User: What surface does this nanobody cover on its target, a DUF3850 domain-containing protein from Thomasclavelia?

Target sequence: MKIVTIKFKKGLTRNIKPSQKEYEYMCPIEDINIGDYVLLEVKIKKRRDFQVGRIESVIDLEEWDNENKSKLLPFGFVVCKIPVKNFEKRCADIRKMKDKTLINNEIRKKRQKKKS

Starting nanobody: QVQLVESGGGSVQAGGSLRLSCVASGDTSDIDYMGWFRQAPGKEREGVAALFPDYDFTYYADSVKGRFTVSLDNAKNTVYLQMNSLKPEDTALYYCAAIVVLSQWYGDQKYEYYWGQGTQVTVSA

Structure prediction before any mutation:
């Protein structure tokens, strides 16, 4: 078992910011690395749900406990790595398609206004 | 609301065994994990063992690993701490703790923490 810190990915178009806060979670995956994108199980209003985050740090649970003896263990678990070789590039490519669609719609609206 | 009541503390010679009990009452279905902490006089409170019922996961501090066992009886809402091969260093006030997670919305963590009154364990050389 490892403890990881996570910066959350808040949808397709929002980038993870360097200043974004990190949060601690349990990670049962042994082959986990800084920069990995993962699916987490968290609790929201008495329900379990999934959220996506990026791994910012990794420490063995025993080492974490020795450094944090007075603290309760974090709640929430990494479920799996997201199986995409370059998740950030995938998001960037989809954002470009979305932006192109918005531009094309604005051009169409302007052309329609000129004809009327 | 959750209430926790510990029992089973006492005095024992080194090498002996004790079993602590923690009975939970109130909104017990809201409990996300339970654990045991201990505090010796003049020392900081430290985690001893933790149990995550929904994930079938237990954790033990290095100082008690192999000697202590945490378990849950869901029917009785009771968490046990079986303490074997007790040492004088295990002398402390032992607290049961429970956590209710209200939210973890994108890391915005809101928790409720519940503590028992503690039960004294004294291990003589």
């Amino acid at each position: 078992m490892k403890i990881v810190t996570i910066k959350f990915k808040k949808g397709l178009t929002r980038n993870i910011k360097p200043s974004q806060k990190e949060y601690e979670y349990m990670c049962p995956i042994e082959d986990i690395n800084i920069g990995d994108y993962v699916l987490l199980e968290v609790k929201i209003k008495k329900r379990r749900d999934f959220q996506v985050g990026r791994i910012e740090s990794v420490i063995d649970l025993e080492e974490w406990d020795n450094e944090n003896k007075s603290k309760l263990l974090p709640f929430g678990f990494v479920v799996c790595k997201i199986p995409v070789k370059n998740f950030e590039k995938r998001c960037a490519d989809i954002r470009k398609m979305k932006d192109k669609t918005l531009i094309n719609n604005e051009i169409r609206k302007k052309r329609q206004k000129k004809k009327s | 609301q959750v209430q926790l009541v510990e029992s089973g503390g006492g005095s024992v010679q080194a090498g002996g065994s004790l079993r602590l009990s923690c009975v939970a009452s109130g909104d017990t279905s809201d409990i996300d994990y339970m654990g045991w902490f201990r505090q010796a006089p003049g020392k900081e409170r430290e985690g001893v063992a933790a149990l995550f019922p929904d994930y079938d996961f237990t954790y033990y501090a290095d100082s008690v690993k192999g000697r202590f066992t945490v378990s849950l009886d869901n029917a009785k809402n009771t968490v046990y701490l079986q303490m074997n091969s007790l040492k004088p260093e295990d002398t402390a006030l032992y607290y049961c703790a429970a956590i209710v997670v209200l939210s973890q919305w994108y890391g915005d963590q809101k928790y409720e923490y519940y503590w028992g009154q503690g039960t004294q364990v004294t291990v003589s050389a």

Reply: It covers a hydrophobic stretch of the target running through Leu72, Leu73, Phe75 and Phe77, a neighbouring strand and loop carrying Lys43, Lys46 and Arg48, and a helix bearing Glu62 and Asp65. Its CDR3 also reaches the target's Phe8, Lys10 and Tyr23. Both chains are numbered sequentially, without an antibody scheme. All structures and binding outcomes here are computed, not measured.

User: Take that nanobody as the template, meaning the best design so far. What does Y55V in CDR2 do?

Reply: Predicted affinity falls. The binder's Tyr55 hydrogen-bonds to the target's Glu41 and Arg48 while lying against Phe75 and Phe77. Valine keeps only the Phe77 contact, probably because it lacks both the reach and the hydroxyl. CDR3 picks up contacts with the target's Phe75, but the edit is dropped.

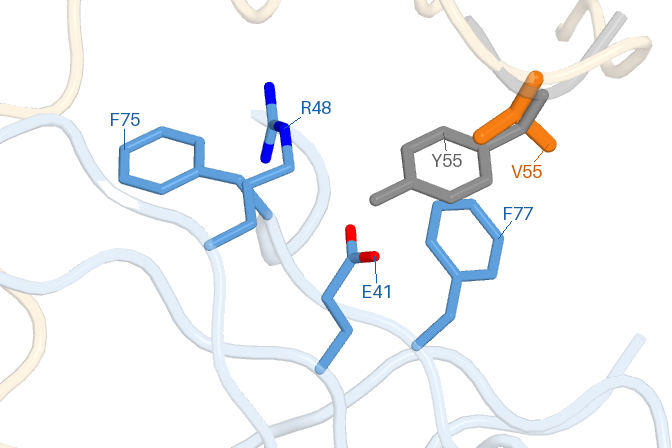
Y55V beside the target's Glu41, Arg48, Phe75 and Phe77, with the old side chain gray, the new one orange and target residues blue. Throughout, dashed lines are the polar contacts of just the one model drawn; the text follows the consensus of the predictions, so the two can differ.

User: And F57Y, in the same loop?

Reply: Predicted affinity holds steady. Either ring rests on the target's Met1 and Met26, and the added hydroxyl finds no hydrogen-bond partner there. The template keeps Phe57.

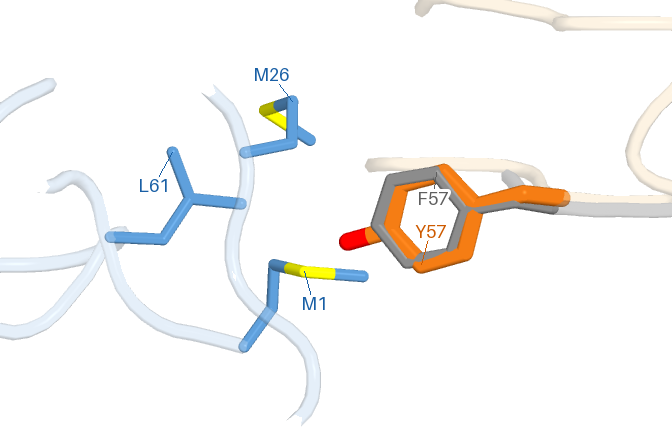
F57Y with the target's Met1, Met26 and Leu61.

User: What about F52R in CDR2 together with Y113R in CDR3?

Reply: That design is far less likely to bind, by the model, and is discarded. In the template, Phe52 sits against the target's Leu73, Phe75 and Phe77, and Tyr113 against Leu72. The variant has no reliable placement on the target. Positive charges plausibly suit this greasy patch poorly, though the blame cannot be divided between the edits.

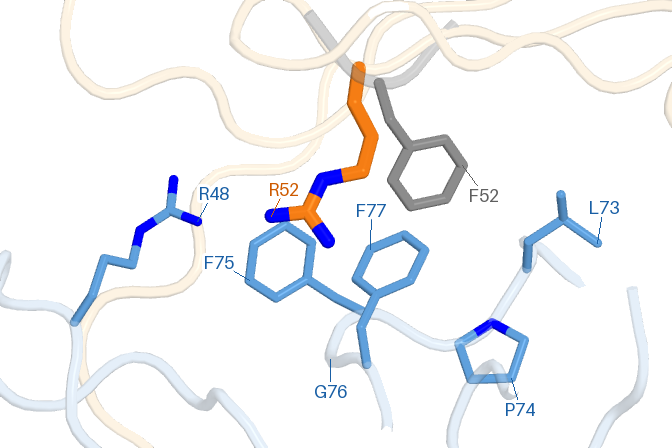
F52R, laid onto the earlier design's pose, with the target's Arg48, Leu73, Pro74, Phe75, Gly76 and Phe77.

User: How does D54N in CDR2 fare with D108F in CDR3?

Reply: The pair is expected to reduce affinity, so neither edit stays. The binder's Asp54 forms a salt bridge with the target's Arg48, which neutral asparagine only grazes. Asp108 just brushes the target's Tyr23, and phenylalanine makes no lasting contact. The lost charge pair is the likelier cause, but this step does not isolate it.

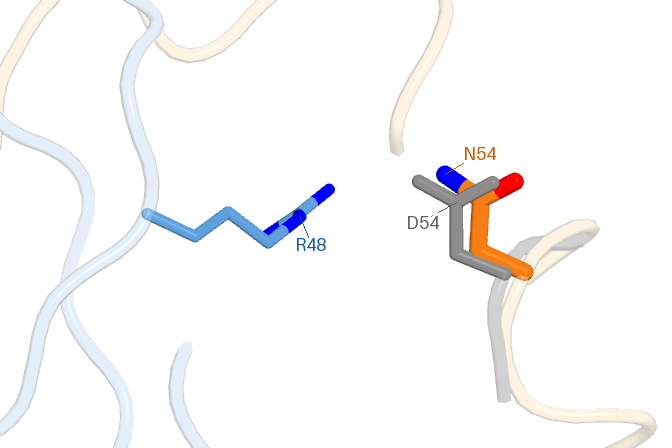
D54N with the target's Arg48.

User: Suppose Y33V in CDR1 is combined with D54G.

Reply: Predicted affinity falls, leaving the template as it is. The binder's Tyr33 covers the target's Leu72 and Leu73 and hydrogen-bonds to the Leu73 backbone, whereas valine scarcely reaches either. Glycine at 54 gives up the salt bridge to the target's Arg48. Either loss could matter.

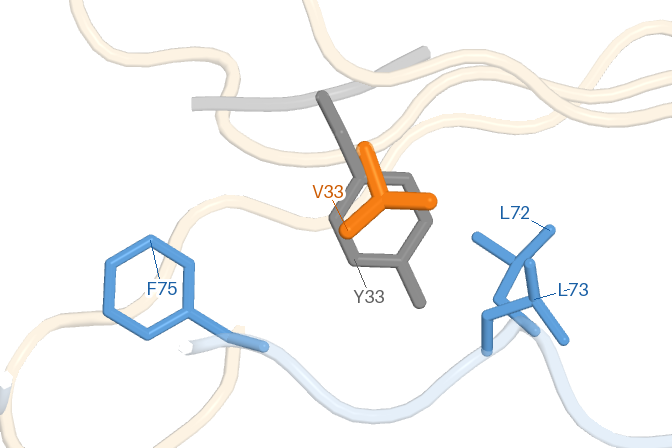
Y33V with the target's Leu72, Leu73 and Phe75.

User: What happens with Y59P in CDR2 and L102Q in CDR3?

Reply: Predicted affinity falls sharply, and both are set aside. The binder's Tyr59 lies against the target's Leu61, Asp65 and Leu73 and hydrogen-bonds to Asp65, while Leu102 bonds backbone to backbone with the target's Lys45. No trustworthy arrangement emerges for the variant. Glutamine could in principle keep a backbone bond, so proline, which removes the ring and may distort the strand, is the stronger suspect.

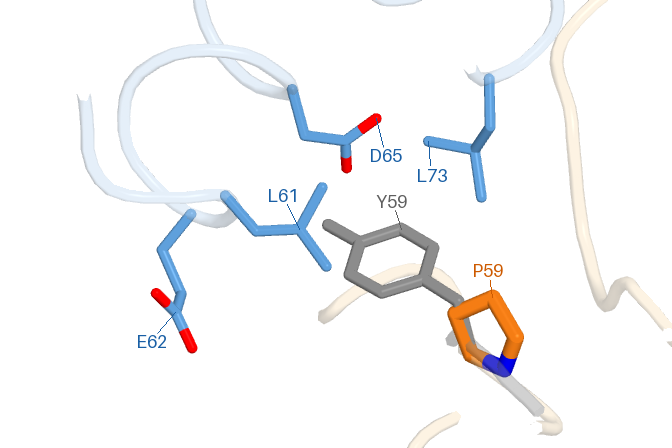
Y59P with the target's Leu61, Glu62, Asp65 and Leu73.

User: The next step is W105G in CDR3.

Reply: The design is about as likely to bind, by the model. The binder's Trp105 leans on the target's Ile44, while glycine only skims that area. Nearby, the binder's Leu102 and Ser103 gain bonds to the backbone of the target's Lys46 and Lys45, perhaps offsetting contacts lost by Gln104 and Tyr106. The large ring seems dispensable, but without a gain the template keeps it.

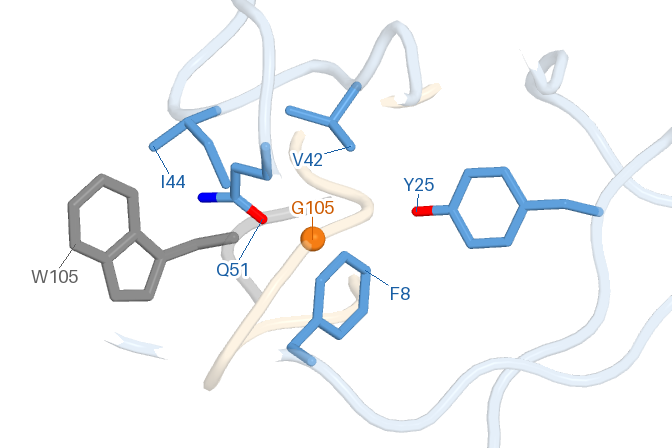
W105G with the target's Phe8, Tyr25, Val42, Ile44 and Gln51.

User: And Y55I alongside Y106H in CDR3?

Reply: This variant is less likely to bind, by the model, and is not kept. Like valine, isoleucine at 55 touches only the target's Phe77, losing Phe75 and the bonds to Glu41 and Arg48. Histidine at 106 retains the tyrosine's contacts with the target's Lys10 and Gln51 but loses Phe8. The earlier Y55V result suggests that position 55 accounts for at least part of the decline.

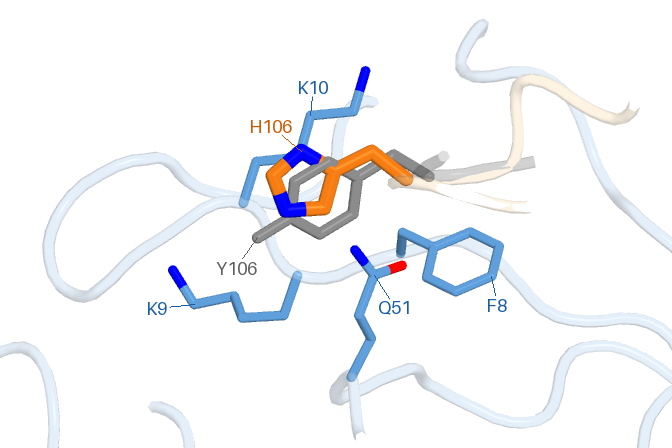
Y106H with the target's Phe8, Lys9, Lys10 and Gln51.

User: What comes of D32E in CDR1 with Y59V?

Reply: They are expected to reduce affinity, and the template stands. The binder's Asp32 pairs with the target's Lys43 and Arg48 and touches Phe75, whereas the longer glutamate holds only Arg48. Valine at 59 still meets the target's Leu61 and Leu73 but loses Asp65. Other contacts along the hydrophobic stretch slip too, so the cost may be shared.

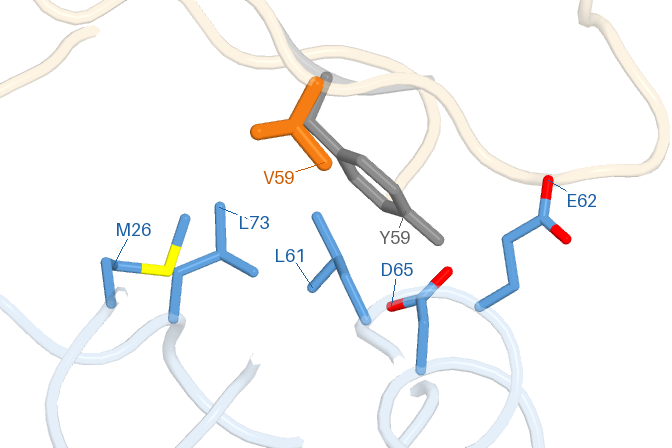
Y59V with the target's Met26, Leu61, Glu62, Asp65 and Leu73.

User: How about D32N with F57Y?

Reply: Predicted affinity is essentially unchanged, so neither is adopted. Asparagine at 32 gives up both salt bridges, yet hydrogen-bonds to the target's Lys43 and stays against Phe75. Tyrosine at 57 keeps the target's Met1 and Met26 and adds Phe77. Since F57Y alone is neutral, fit may matter more than charge at 32.

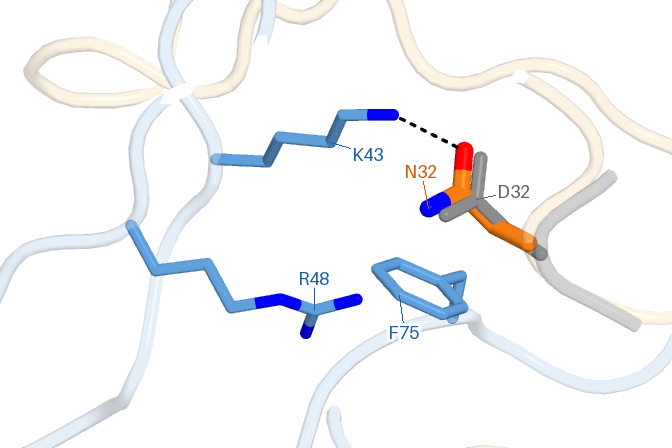
D32N with the target's Lys43, Arg48 and Phe75.

User: What does W105M do?

Reply: It is expected to leave affinity about the same. Methionine rests on the target's Ile44 just as tryptophan does, further suggesting that this position is undemanding. Trp105 stays in the template.

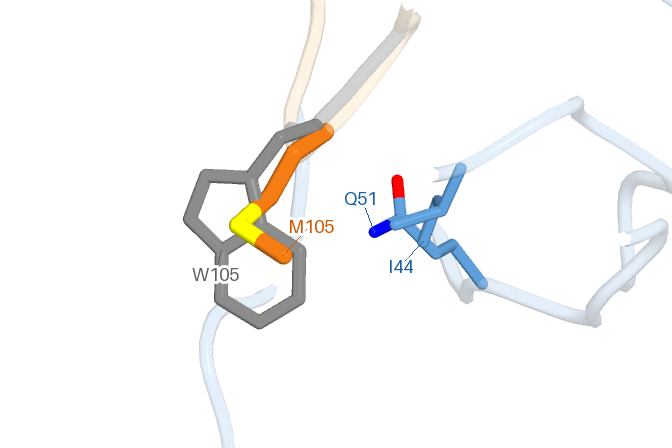
W105M with the target's Ile44 and Gln51.

User: And F52Y combined with W105Y?

Reply: Predicted affinity rises, and this design becomes the template. Tyrosine at 52 keeps the phenylalanine's contacts with the target's Leu73, Phe75 and Phe77, adds Met26, and hydrogen-bonds to the backbone of Pro74. Tyrosine at 105 simply takes over the contact with the target's Ile44. The new contacts point to position 52, where a hydroxyl can anchor a ring that already fits, although neither edit is tested alone.

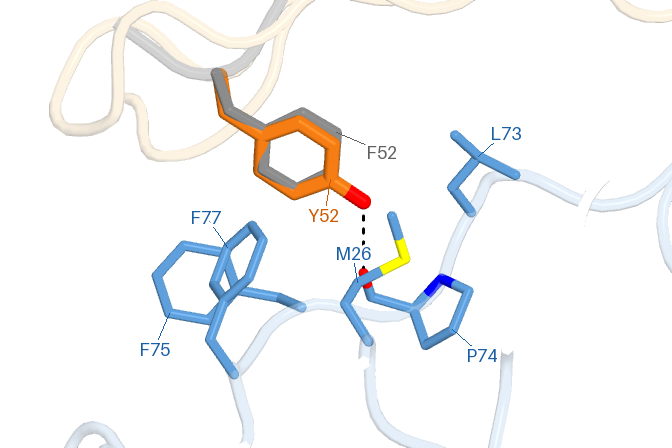
F52Y with the target's Met26, Leu73, Pro74, Phe75 and Phe77.

User: On that template, what do D54S and Y59R do?

Reply: Together they make the design less likely to bind, by the model, and are dropped. Serine at 54 loses the salt bridge to the target's Arg48. Arginine at 59 forms one with the target's Asp65, touches Met26 and Leu72 and bonds to the Leu73 backbone, but gives up the tyrosine's packing on Leu61 and Leu73. The binder's framework Phe37 also loses the target's Lys71 and Leu72. The new charge pair apparently cannot repay these losses.

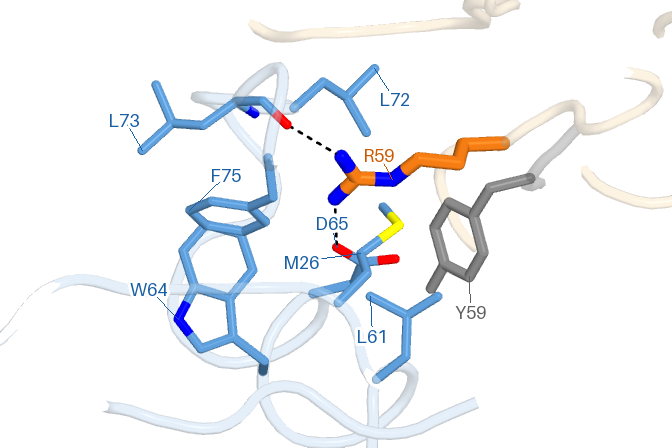
Y59R with the target's Met26, Leu61, Trp64, Asp65, Leu72, Leu73 and Phe75.

User: What about Y106E?

Reply: Predicted affinity stays level. The binder's Tyr106 touches the target's Phe8, Lys10 and Gln51, bonding to Gln51 through its own backbone. Glutamate keeps Phe8 and hydrogen-bonds to the target's Gln20 instead. It looks like an even trade, and the template retains Tyr106.

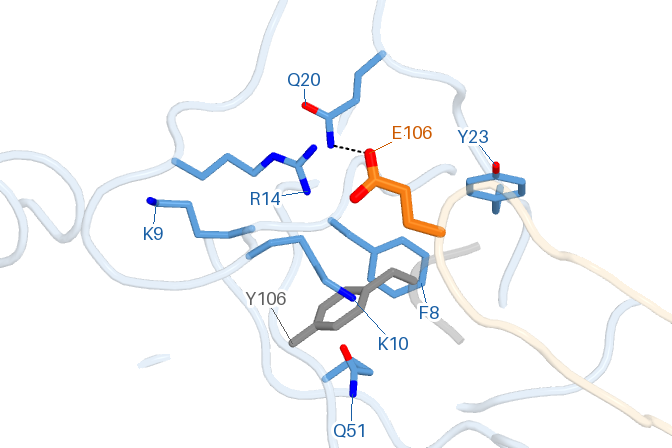
Y106E with the target's Phe8, Lys9, Lys10, Arg14, Gln20, Tyr23 and Gln51.

User: How does F57Y fare now that the binder has Tyr52?

Reply: It again has no appreciable effect on predicted affinity. Both rings contact the target's Met1 and Met26, and the hydroxyl still makes no bond to the target. Phe57 remains.

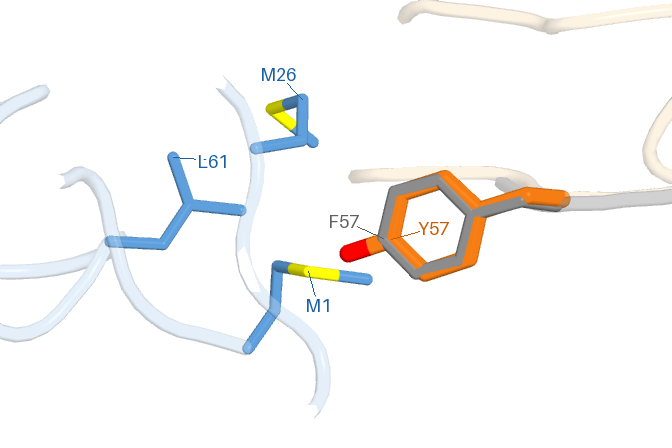
F57Y in the updated template, with the target's Met1, Met26 and Leu61.

User: And Q104D in CDR3?

Reply: That edit is expected to reduce affinity and is not carried forward. The binder's Gln104 lies against the target's Val42 and Phe75, and its side chain bonds to the backbone of Lys43 and Phe75. Aspartate keeps the backbone-to-backbone bond with Lys43 and finds the target's Tyr25, but loses the rest. Being shorter and unable to donate hydrogen bonds, it probably cannot replace the amide.

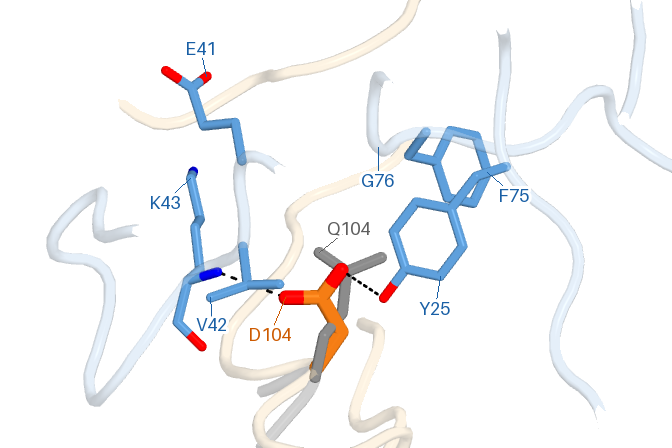
Q104D with the target's Tyr25, Glu41, Val42, Lys43, Phe75 and Gly76.

User: What follows from F57T with Y106L?

Reply: A large fall in predicted affinity, so the template is unchanged. The edits remove the rings that meet the target's Met1 and Met26 on one side and Phe8, Lys10 and Gln51 on the other, and the variant cannot be placed with confidence. Position 106 tolerates glutamate, which casts suspicion on threonine at 57, but leucine or the combination could also be responsible.

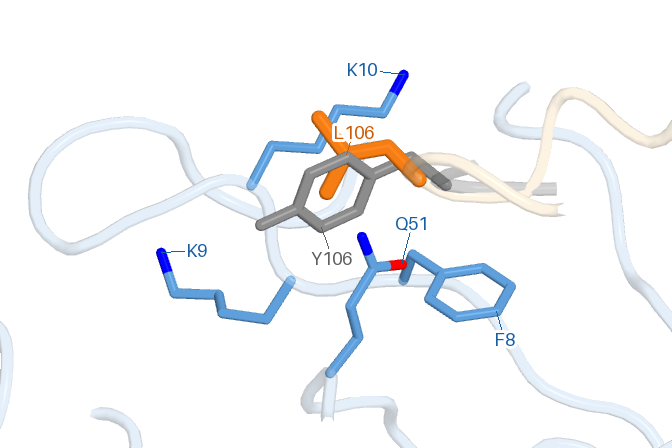
Y106L with the target's Phe8, Lys9, Lys10 and Gln51.

User: What does G107D in CDR3 do?

Reply: It is expected to enhance affinity, and it joins the template. The binder's Gly107 offers only a backbone hydrogen bond to the target's Tyr23. Aspartate also bonds to Tyr23 and adds a salt bridge with Lys10, which probably explains the gain. Elsewhere, the binder's Asp30, Glu44 and Gln104 gain hydrogen bonds to the target's Lys43, Ser70 and Gln51, respectively.

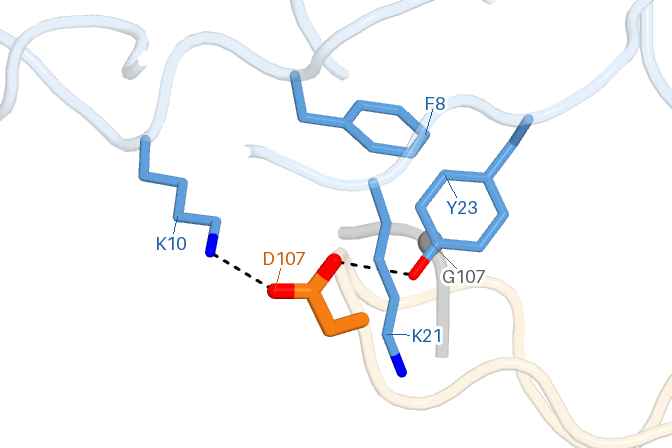
G107D with the target's Phe8, Lys10, Lys21 and Tyr23.

User: Which design is best overall?

Reply: The one carrying F52Y, W105Y and G107D. By the model, it is far more likely to bind than the starting nanobody, though its predicted interface is only moderately certain.

Final sequence: QVQLVESGGGSVQAGGSLRLSCVASGDTSDIDYMGWFRQAPGKEREGVAALYPDYDFTYYADSVKGRFTVSLDNAKNTVYLQMNSLKPEDTALYYCAAIVVLSQYYDDQKYEYYWGQGTQVTVSA

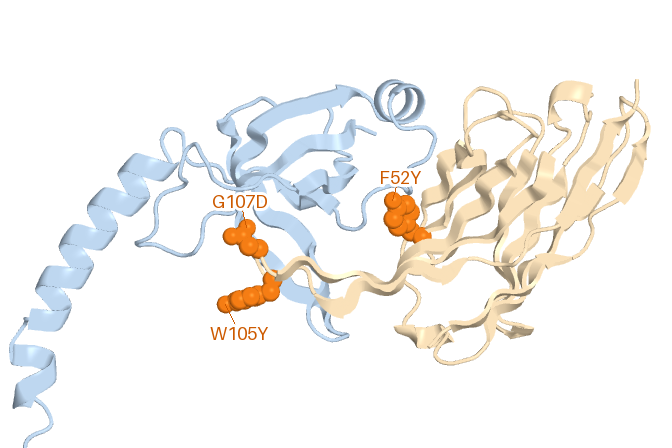
The whole final complex, with the target pale blue, the binder pale orange and side chains that differ from the start as orange spheres.

User: So what does this target want from a binder?

Reply: The predictions favor aromatic side chains over the target's stretch from Leu72 to Phe77 and its surroundings, especially tyrosines whose hydroxyls find partners. On the binder, that means Tyr52 reaching the target's Pro74 backbone, Tyr55 reaching Glu41 and Tyr59 reaching Asp65, along with Tyr33 and either phenylalanine or tyrosine at 57. The evidence for a ring is firmest at 55, since the other rings are only removed in paired edits.

Around that core, they favor a glutamine at binder position 104 to bond with the target's backbone, and aspartates facing its positive charges: Asp107 toward Lys10 and, less certainly, Asp54 toward Arg48. Binder position 32 accepts aspartate or asparagine, 106 accepts tyrosine or glutamate, and 105 tolerates very different sizes.

They argue against replacing the core rings with small branched residues, proline or arginine, against removing the charge at 54, and against aspartate at 104.